Mutating a nanobody against a SiaC family protein

The target is a SiaC family regulatory phosphoprotein domain-containing protein from a Bacteroidota bacterium.

Target sequence: MNVLKIDSTDDSPSIYLDAENLVFKIHGVSIPENANATFLPVIEWIDNYCNDIDTLKCEFFFQYLSSSTHTVLFHLLQKLEDLYKKGKNYSILWCYEKPDEDMLKTGINFSGILDIPFEFEPKD

Starting nanobody, numbered sequentially along the chain: QVQLVESGGGLVQPGGSLRLSCAASGFTISSNVMSWVRQAPGEGFEWVSSIRTDGTTRDGDSAKGRFTTSRDDAKNTLYLQMSNLQPEDTGVYYCATAYLNDDGDPDLSWGQGTQVTVSS

The two are predicted to dock like this:
């Protein structure tokens, strides 16, 4: 099983995906010049490994999201939702900084239009 | 066109109960995940709970064991039954949902809020 680990930059998040240890974490700022290219490795990891993973809590913690990242992220969340609809025990943990009203609203927005269960965790 | 109107807040003593309502118009609440969120004075927002389209709920740590989220599909109304209220539950309570707009993108609806004050 493969591990995808990408360190954060000033304008792209850190990514840590590990199929064997059931880790899915994407944290940081996302304002990349090409959001599709930034998240393509995550999409490919999901396609290659998630059919064999029956349980996954997918953790997202962003300090900022560009509008182009919003669109790519929605597509990524839909792929996780498809796995949930196939009967897998998948869920979204949407973390947000406690004063960040906009990030909480973004997570609530996604949760309102997707069937995959969301939980929200404020960070001090 | 989509509107959410919260009501049922007020002043209550510690240990008391309140039932909040969120009247929805412009969409069918059973077609969307609905959420309760609160903001305490001088603090950020805290997710309270969500109810999914199949009627199951997810609760934040502050709500577990004390608050129950439900909906009445015939009245198109979301409810939050709060019990054993404490001063730290004081704040403005909002209901929220998202819907797909004409472009197929998610858009957010968030009510104006209802004030809950727990004070002796």
């Amino acid at each position: 099983m493969n591990v995808l680990k990408i360190d954060s930059t000033d304008d792209s998040p850190s990514i840590y995906l590990d199929a064997e240890n059931l880790v899915f974490k994407i944290h940081g700022v996302s304002i990349p010049e090409n959001a599709n290219a930034t998240f393509l490795p995550v999409i490919e990891w999901i396609d290659n490994y998630c059919n064999d993973i029956d349980t996954l809590k997918c953790e997202f913690f962003f300090q900022y999201l560009s509008s182009s990242t919003h669109t790519v992220l929605f597509h990524l969340l839909q792929k996780l939702e498809d796995l949930y609809k196939k009967g897998k025990n998948y869920s979204i943990l949407w973390c947000y900084e406690k004063p960040d009203e906009d990030m909480l609203k973004t997570g609530i927005n996604f949760s309102g239009i997707l069937d995959i269960p969301f939980e929200f965790e404020p960070k001090d | 066109q989509v509107q959410l109107v919260e009501s049922g807040g007020g002043l209550v003593q510690p240990g008391g109960s309140l039932r909040l309502s969120c009247a929805a118009s412009g969409f069918t609440i059973s077609s969307n995940v609905m959420s309760w969120v609160r903001q305490a004075p001088g603090e950020g927002f805290e997710w309270v709970s969500s109810i999914r389209t199949d009627g199951t709920t997810r609760d934040g740590d502050s709500a577990k064991g004390r608050f129950t989220t439900s909906r009445d599909d015939a009245k198109n109304t979301l409810y939050l039954q709060m019990s054993n209220l404490q001063p730290e539950d004081t704040g403005v309570y909002y209901c929220a949902t998202a819907y797909l707009n004409d472009d197929g993108d998610p858009d957010l609806s968030w009510g104006q809020g209802t004030q809950v004050t727990v004070s002796s």

All structures and outcomes here come from computation, so each verdict is a prediction and none is a measured affinity.

1. What does A96F/D107T do to the starting design? Predicted affinity decreases sharply. In the binder's CDR3, Ala96 originally grazes target Ile108, and Asp107 grazes target Asn109. The candidate cannot be placed reliably on the target, so its new contacts are unknown. A phenyl ring may not fit where a methyl group sat, though the two mutations cannot be judged separately.

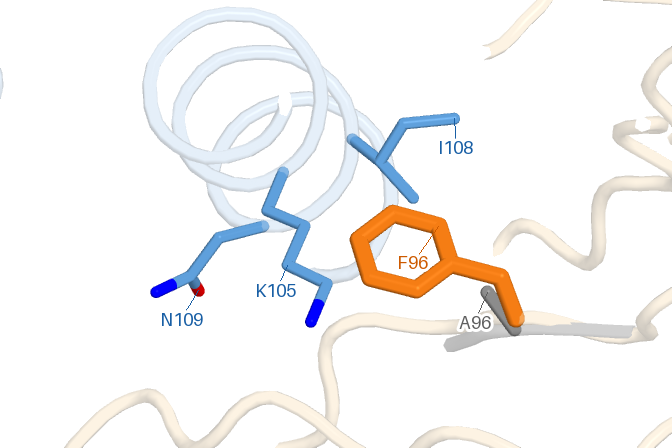
A96F near target Lys105, Ile108 and Asn109, overlaid on the earlier design's pose, with the old side chain gray, the new one orange and target residues blue. Dashes in these pictures mark polar contacts in a single prediction; the text goes by what most predictions agree on, which may be fewer bonds.

2. How does A98I/L100I compare with the starting design? It is predicted to be strongly deleterious. In CDR3, binder Ala98 rests against target Asn109 and Gly112, and binder Leu100 against target Ile113. No dependable complex emerges after the change. Isoleucine branches close to the backbone, which could crowd the helix at position 98 or spoil the hydrophobic fit at 100.

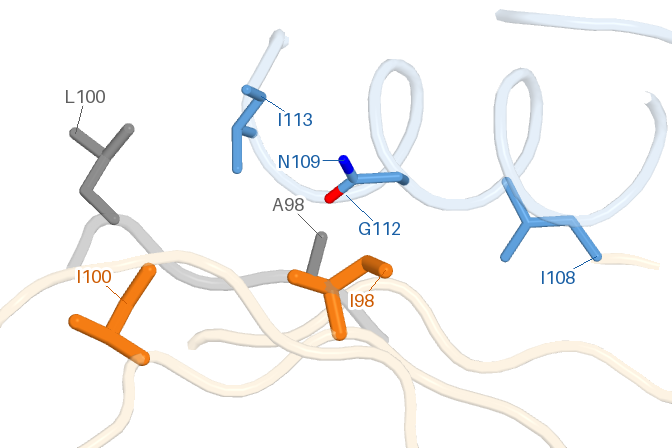
A98I/L100I beside target Ile108, Asn109, Gly112 and Ile113.

3. Is V33F/S50G expected to help or hurt? It is expected to hurt. Binder Phe33, in CDR1, lies against target Ser111 and Gly112 as valine did, while Gly50, in CDR2, gives up serine's faint contact with target Phe120. Binder Leu108 gains target Ile108, but binder Trp47, Arg52 and Ala98 lose their packing with target Glu119, Pro117 and Asn109, respectively. These scattered changes suggest a slight shift of the whole nanobody.

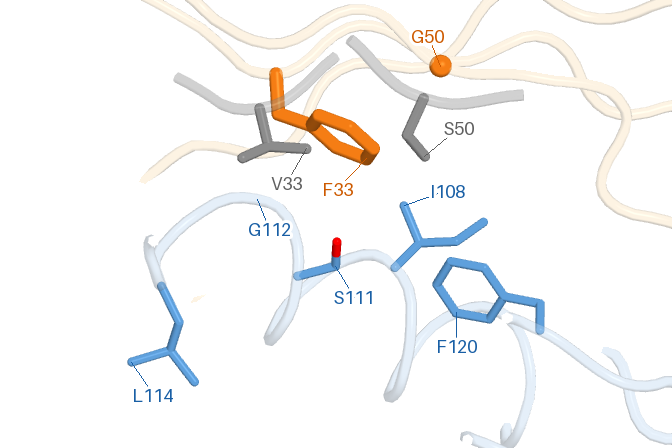
V33F/S50G with target Ile108, Ser111, Gly112, Leu114 and Phe120.

4. What follows from S50I/P106A? A large drop in affinity is predicted. Binder Ser50 sits at the edge of target Phe120, and Pro106, in CDR3, leans on target Ile113. The candidate's position is too uncertain to read contacts from. Isoleucine may be too bulky at 50, and alanine removes a ring that both covers Ile113 and restrains the loop.

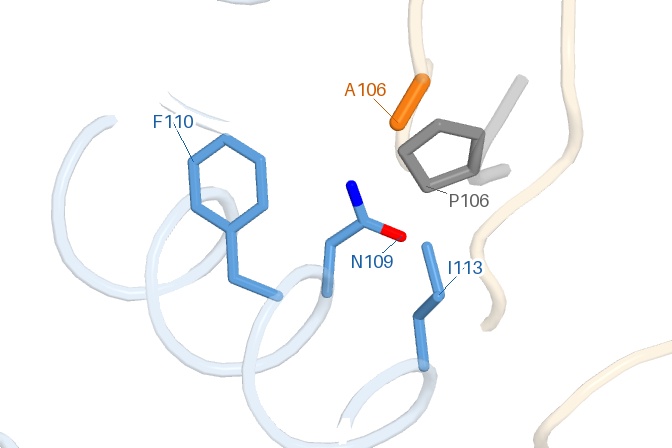
P106A near target Asn109, Phe110 and Ile113.

5. How does V33K/R58G fare? It is expected to hurt badly, and it yields no credible binding arrangement. Binder Val33 normally sits against target Ser111 and Gly112, where a long, charged lysine may be hard to accommodate. Meanwhile, glycine removes the CDR2 side chain that lies along target Pro117 and Glu119. Either mutation could be responsible.

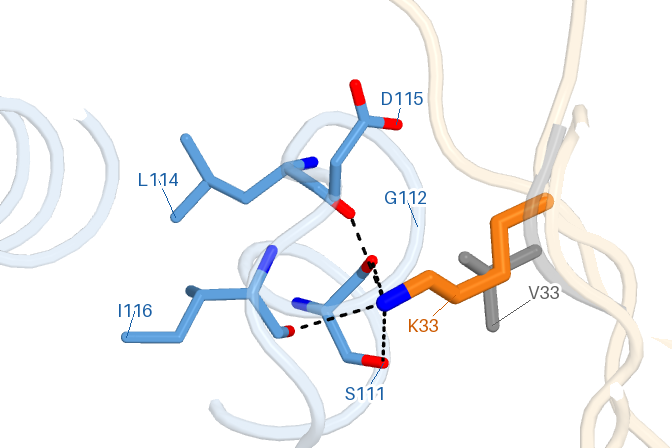
V33K among target Ser111, Gly112, Leu114, Asp115 and Ile116.

6. What is the effect of S35P/Y99F? It is predicted to be neutral, so the starting design remains the current lead. Binder Pro35, in CDR1, brushes target Ile108 just as serine did. In CDR3, Phe99 loses tyrosine's marginal contact with target Ile113. Neither hydroxyl group appears essential to the interface.

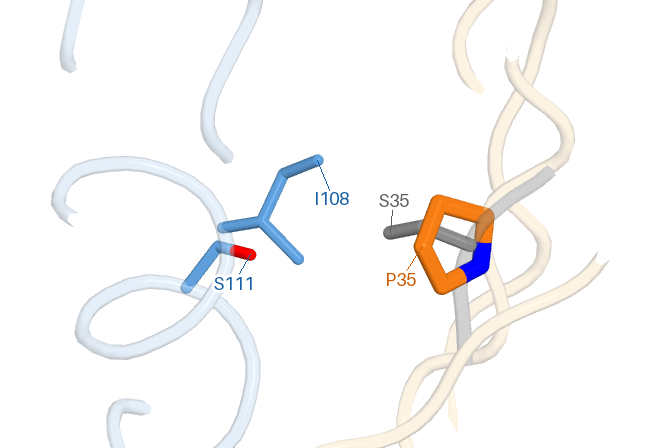
S35P next to target Ile108 and Ser111.

7. Where does V33R/Y99G leave predicted affinity? It falls steeply, and the complex can no longer be modelled with confidence. Like lysine, arginine brings length and positive charge to the spot where binder Val33 meets target Ser111 and Gly112, which suggests a similar mismatch. Binder Tyr99 only skims target Ile113, but glycine there could also loosen CDR3.

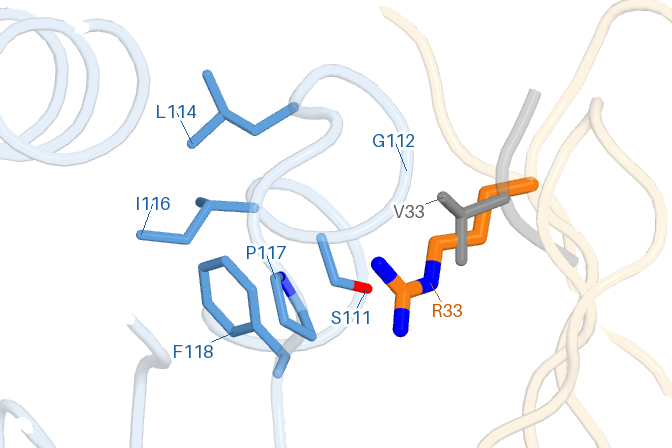
V33R with target Ser111, Gly112, Leu114, Ile116, Pro117 and Phe118.

8. Does R58I/Y99W alter the prediction? Predicted affinity is essentially unchanged, and the current lead stays. Binder Ile58 lies against target Pro117 and Glu119 as arginine did, and binder Trp99 remains on the fringe of target Ile113. Position 58 therefore seems to supply a packing surface, with little need for positive charge despite the nearby glutamate.

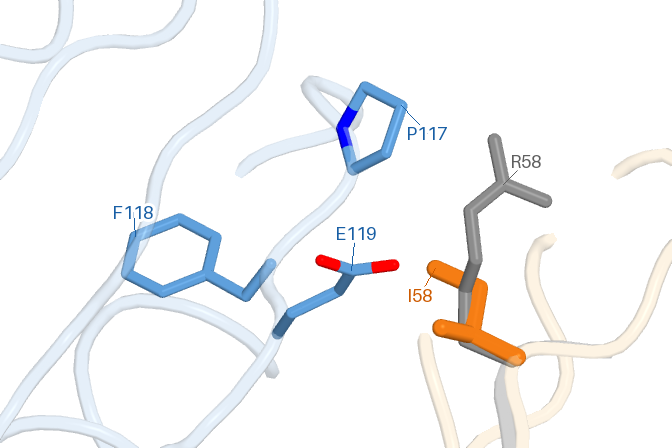
R58I beside target Pro117, Phe118 and Glu119.

9. What happens with N32S/S50I? The pair is predicted to be highly deleterious, leaving no trustworthy pose. Beforehand, binder Asn32, in CDR1, makes only glancing contact with target Gly112, as binder Ser50 does with target Phe120. Both candidates containing S50I fare very poorly, which points to limited room at 50, although that mutation is never tested alone.

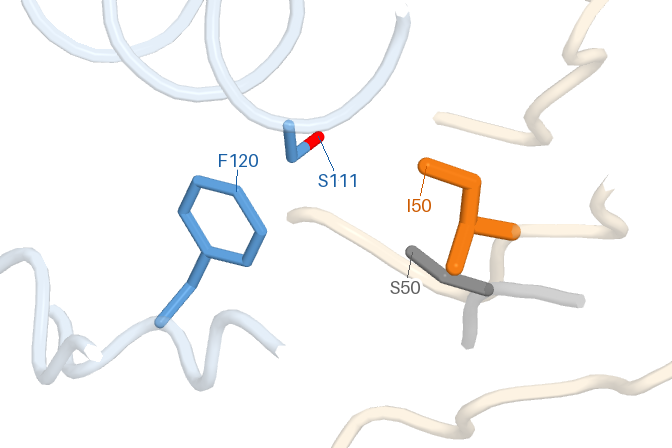
S50I near target Ser111 and Phe120.

10. How does R58H/D107E measure up? It is predicted to be beneficial and becomes the current lead. Binder His58 keeps the packing with target Pro117 but drops Glu119. Binder Glu107 loses aspartate's light touch on target Asn109, and binder Pro106 slips off target Ile113. A flat histidine ring may suit the proline surface, but these contact changes are losses and do not explain the gain.

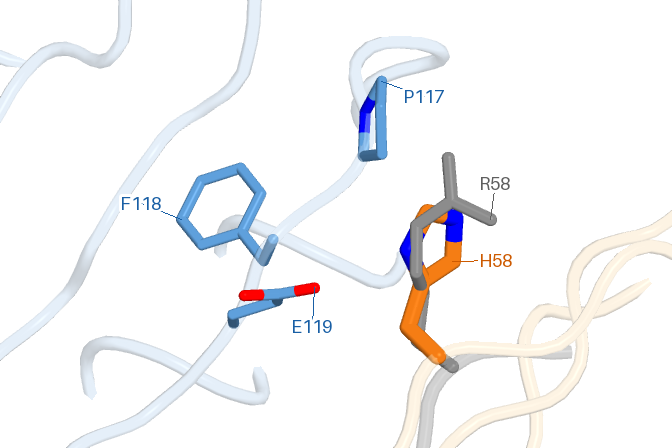
R58H alongside target Pro117, Phe118 and Glu119.

11. What does N32F/A98G do to the current lead? Predicted affinity increases, and this candidate takes over. Binder Asn32 has no stable contact in the preceding design, whereas Phe32 settles against target Gly112. Binder Gly98 trades alanine's packing with target Asn109 for light contact along Ile108, Asn109, Gly112 and Ile113. Binder Val33 shifts its packing from target Gly112 to Ser111, binder Pro106 regains target Ile113, and binder Leu108 reaches target Asn109, while binder Arg52 loses its hydrogen bond to the backbone of target Asp115. Plausibly, the ring covers helix surface left open by Gly112, and Gly98 lets CDR3 nestle in.

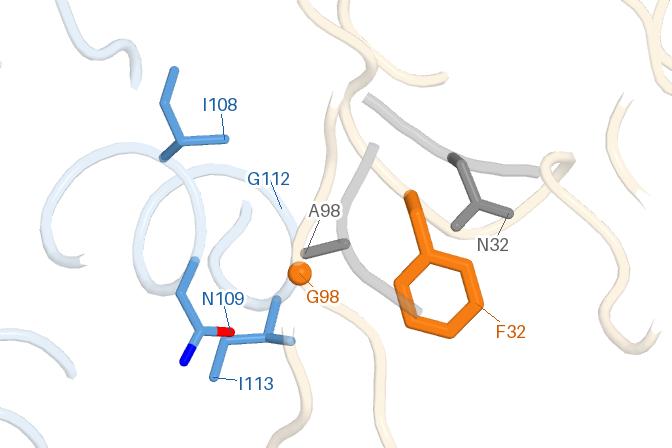
N32F/A98G at target Ile108, Asn109, Gly112 and Ile113.

12. Would F32D/G98K help or hurt? It is expected to hurt severely, and the binder finds no convincing position. Aspartate replaces the binder ring covering target Gly112, and lysine enters the narrow space beside target Ile108, Asn109, Gly112 and Ile113. This uncharged stretch of helix probably offers little to compensate for burying either charge.

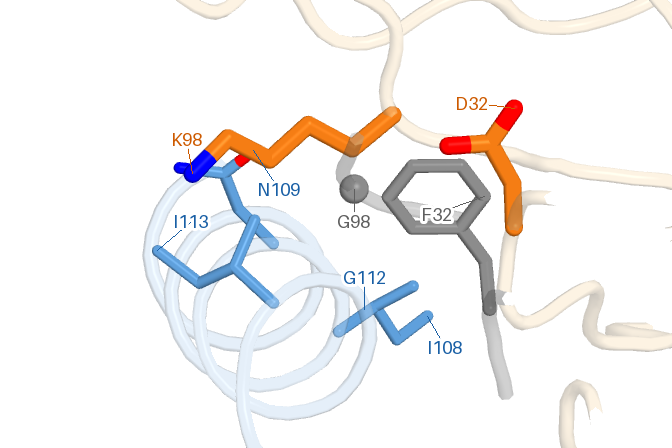
F32D/G98K near target Ile108, Asn109, Gly112 and Ile113.

13. What is predicted for V33T/L108Q? The pair is expected to help, making it the current lead. Binder Thr33 keeps valine's backbone-to-backbone hydrogen bond with target Gly112 and replaces simple packing against Ser111 with a hydrogen bond to that residue's backbone. In CDR3, binder Gln108 retains leucine's contact with target Asn109 but loses Lys105. Threonine offers a hydroxyl in a valine-like shape, a likely source of the gain, though glutamine may contribute.

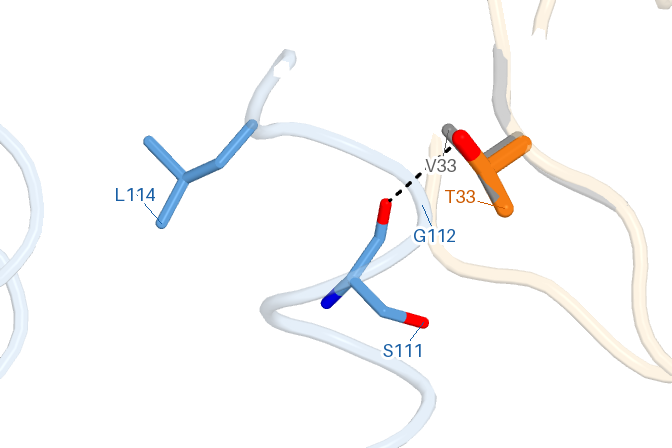
V33T beside target Ser111, Gly112 and Leu114.

14. How does S35K/Y99W compare with the current lead? Predicted affinity decreases greatly, with no reliable complex to inspect. In the lead, binder Ser35 lightly meets target Ile108 and Ser111, and binder Tyr99 skirts target Asn109 and Ile113. Since Y99W appears in a neutral candidate on the starting design, suspicion falls on Lys35, which may force a long, charged chain into a confined space.

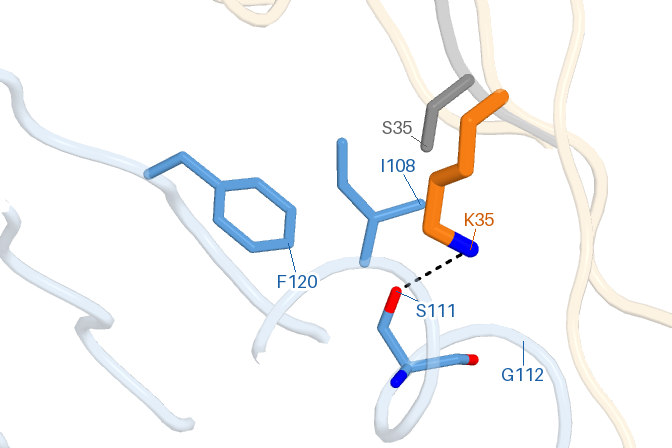
S35K among target Ile108, Ser111, Gly112 and Phe120.

15. What comes of G98A/Y99D? It is predicted to be deleterious. Binder Ala98 presses against target Asn109 again, in place of glycine's broad, light contact, and binder Asp99 keeps only a faint touch on target Ile113. Binder Phe32 also loses its packing with target Gly112, as does binder Gln108 with target Asn109. The restored methyl may hold the loops off the helix, or the lost aromatic ring may have supported CDR3.

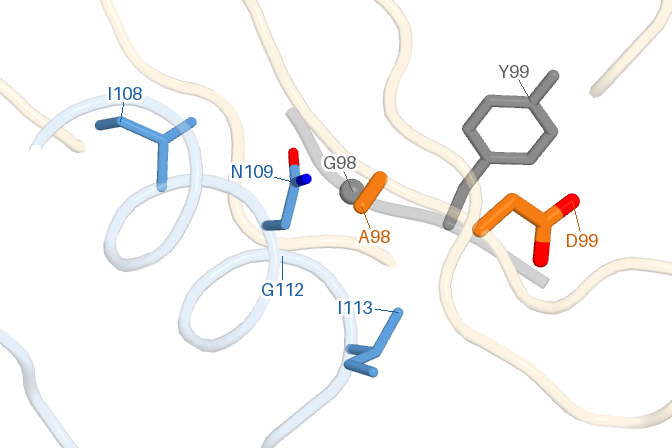
G98A/Y99D next to target Ile108, Asn109, Gly112 and Ile113.

16. How does S35G/R52Y turn out? A large loss of affinity is predicted, and the pose becomes uncertain. In the current lead, Arg52 of the binder's CDR2 hydrogen-bonds to target Tyr84, rests against Tyr84 and Pro117, and forms a salt bridge with Asp115. Tyrosine cannot supply that charge, making it the likelier cause. However, Gly35 also removes a binder side chain near target Ile108 and Ser111 and adds backbone flexibility.

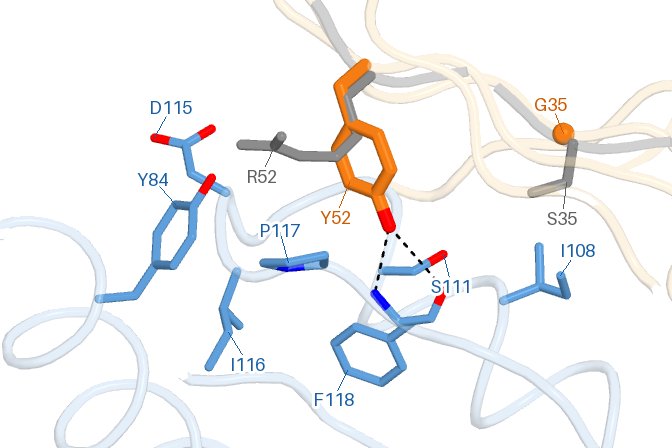
S35G/R52Y with target Tyr84, Ile108, Ser111, Asp115, Ile116, Pro117 and Phe118.

17. What effect does T33P/G98R have? It is predicted to be strongly deleterious, and no well-defined complex results. Proline lacks both a hydroxyl and a backbone NH, so it is unlikely to preserve binder Thr33's hydrogen bonds to target Ser111 and Gly112. Arginine at binder position 98 probably crowds the helix from target Ile108 to Ile113, consistent with the isoleucine and lysine candidates.

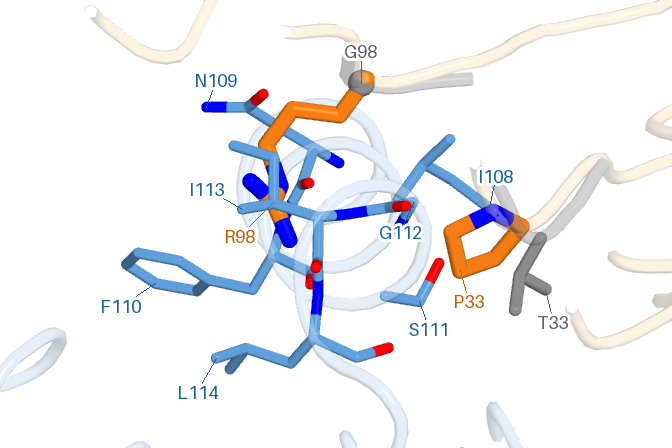
T33P/G98R overlaid on the earlier design's pose, beside target residues Ile108 through Leu114.

The best design overall is candidate 13, which carries N32F/V33T/R58H/A98G/D107E/L108Q. Its interface is modelled with confidence, and its predicted affinity is much higher than that of the starting nanobody.

Final sequence: QVQLVESGGGLVQPGGSLRLSCAASGFTISSFTMSWVRQAPGEGFEWVSSIRTDGTTHDGDSAKGRFTTSRDDAKNTLYLQMSNLQPEDTGVYYCATGYLNDDGDPEQSWGQGTQVTVSS

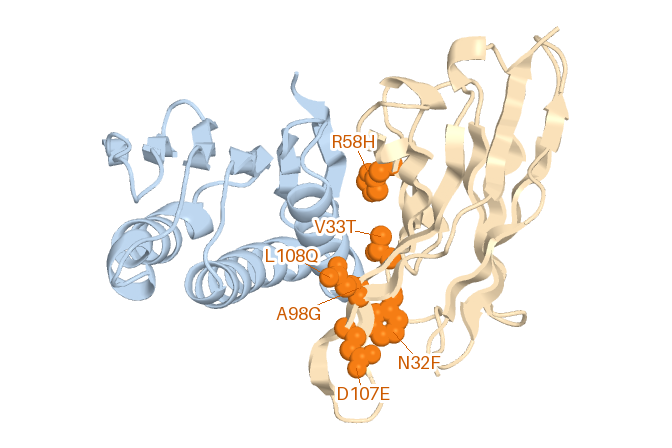
The whole final complex, with the target pale blue, the binder pale orange and side chains that differ from the start shown as orange spheres.

What does this target want from a binder? Along its helix from Ile108 to Ile113, the predictions favor a close fit: an aromatic ring at binder position 32 over target Gly112, threonine at 33 to hydrogen-bond with the target backbone, and glycine at 98. Binder Leu100 and Pro106 provide hydrophobic cover for target Ile113, and binder Gln108 meets target Asn109. Near target Tyr84, Asp115 and Pro117, the predictions favor keeping binder Arg52 for its charge and hydrogen bonding, with a packing side chain such as histidine at 58.

The binder's framework, never mutated here, carries the rest of the modelled interface. Phe45 and Trp47 make backbone hydrogen bonds to target Tyr96, with Phe45 also bonding to target Lys98 and touching Glu101, and Trp47 lying against target Glu119 and Phe120. Binder Glu43 forms a salt bridge with target Lys98, while binder Val37 and Trp110 rest against target Leu104 and Lys105, respectively.

The predictions disfavor charge at binder positions 32, 33, 35 and 98, proline at 33, and added bulk at 50, 96 and 98. Position 99 tolerates different aromatic rings, whereas candidates with glycine or aspartate there fare worse. Because every candidate changes two residues together, these preferences remain inferences about the individual positions.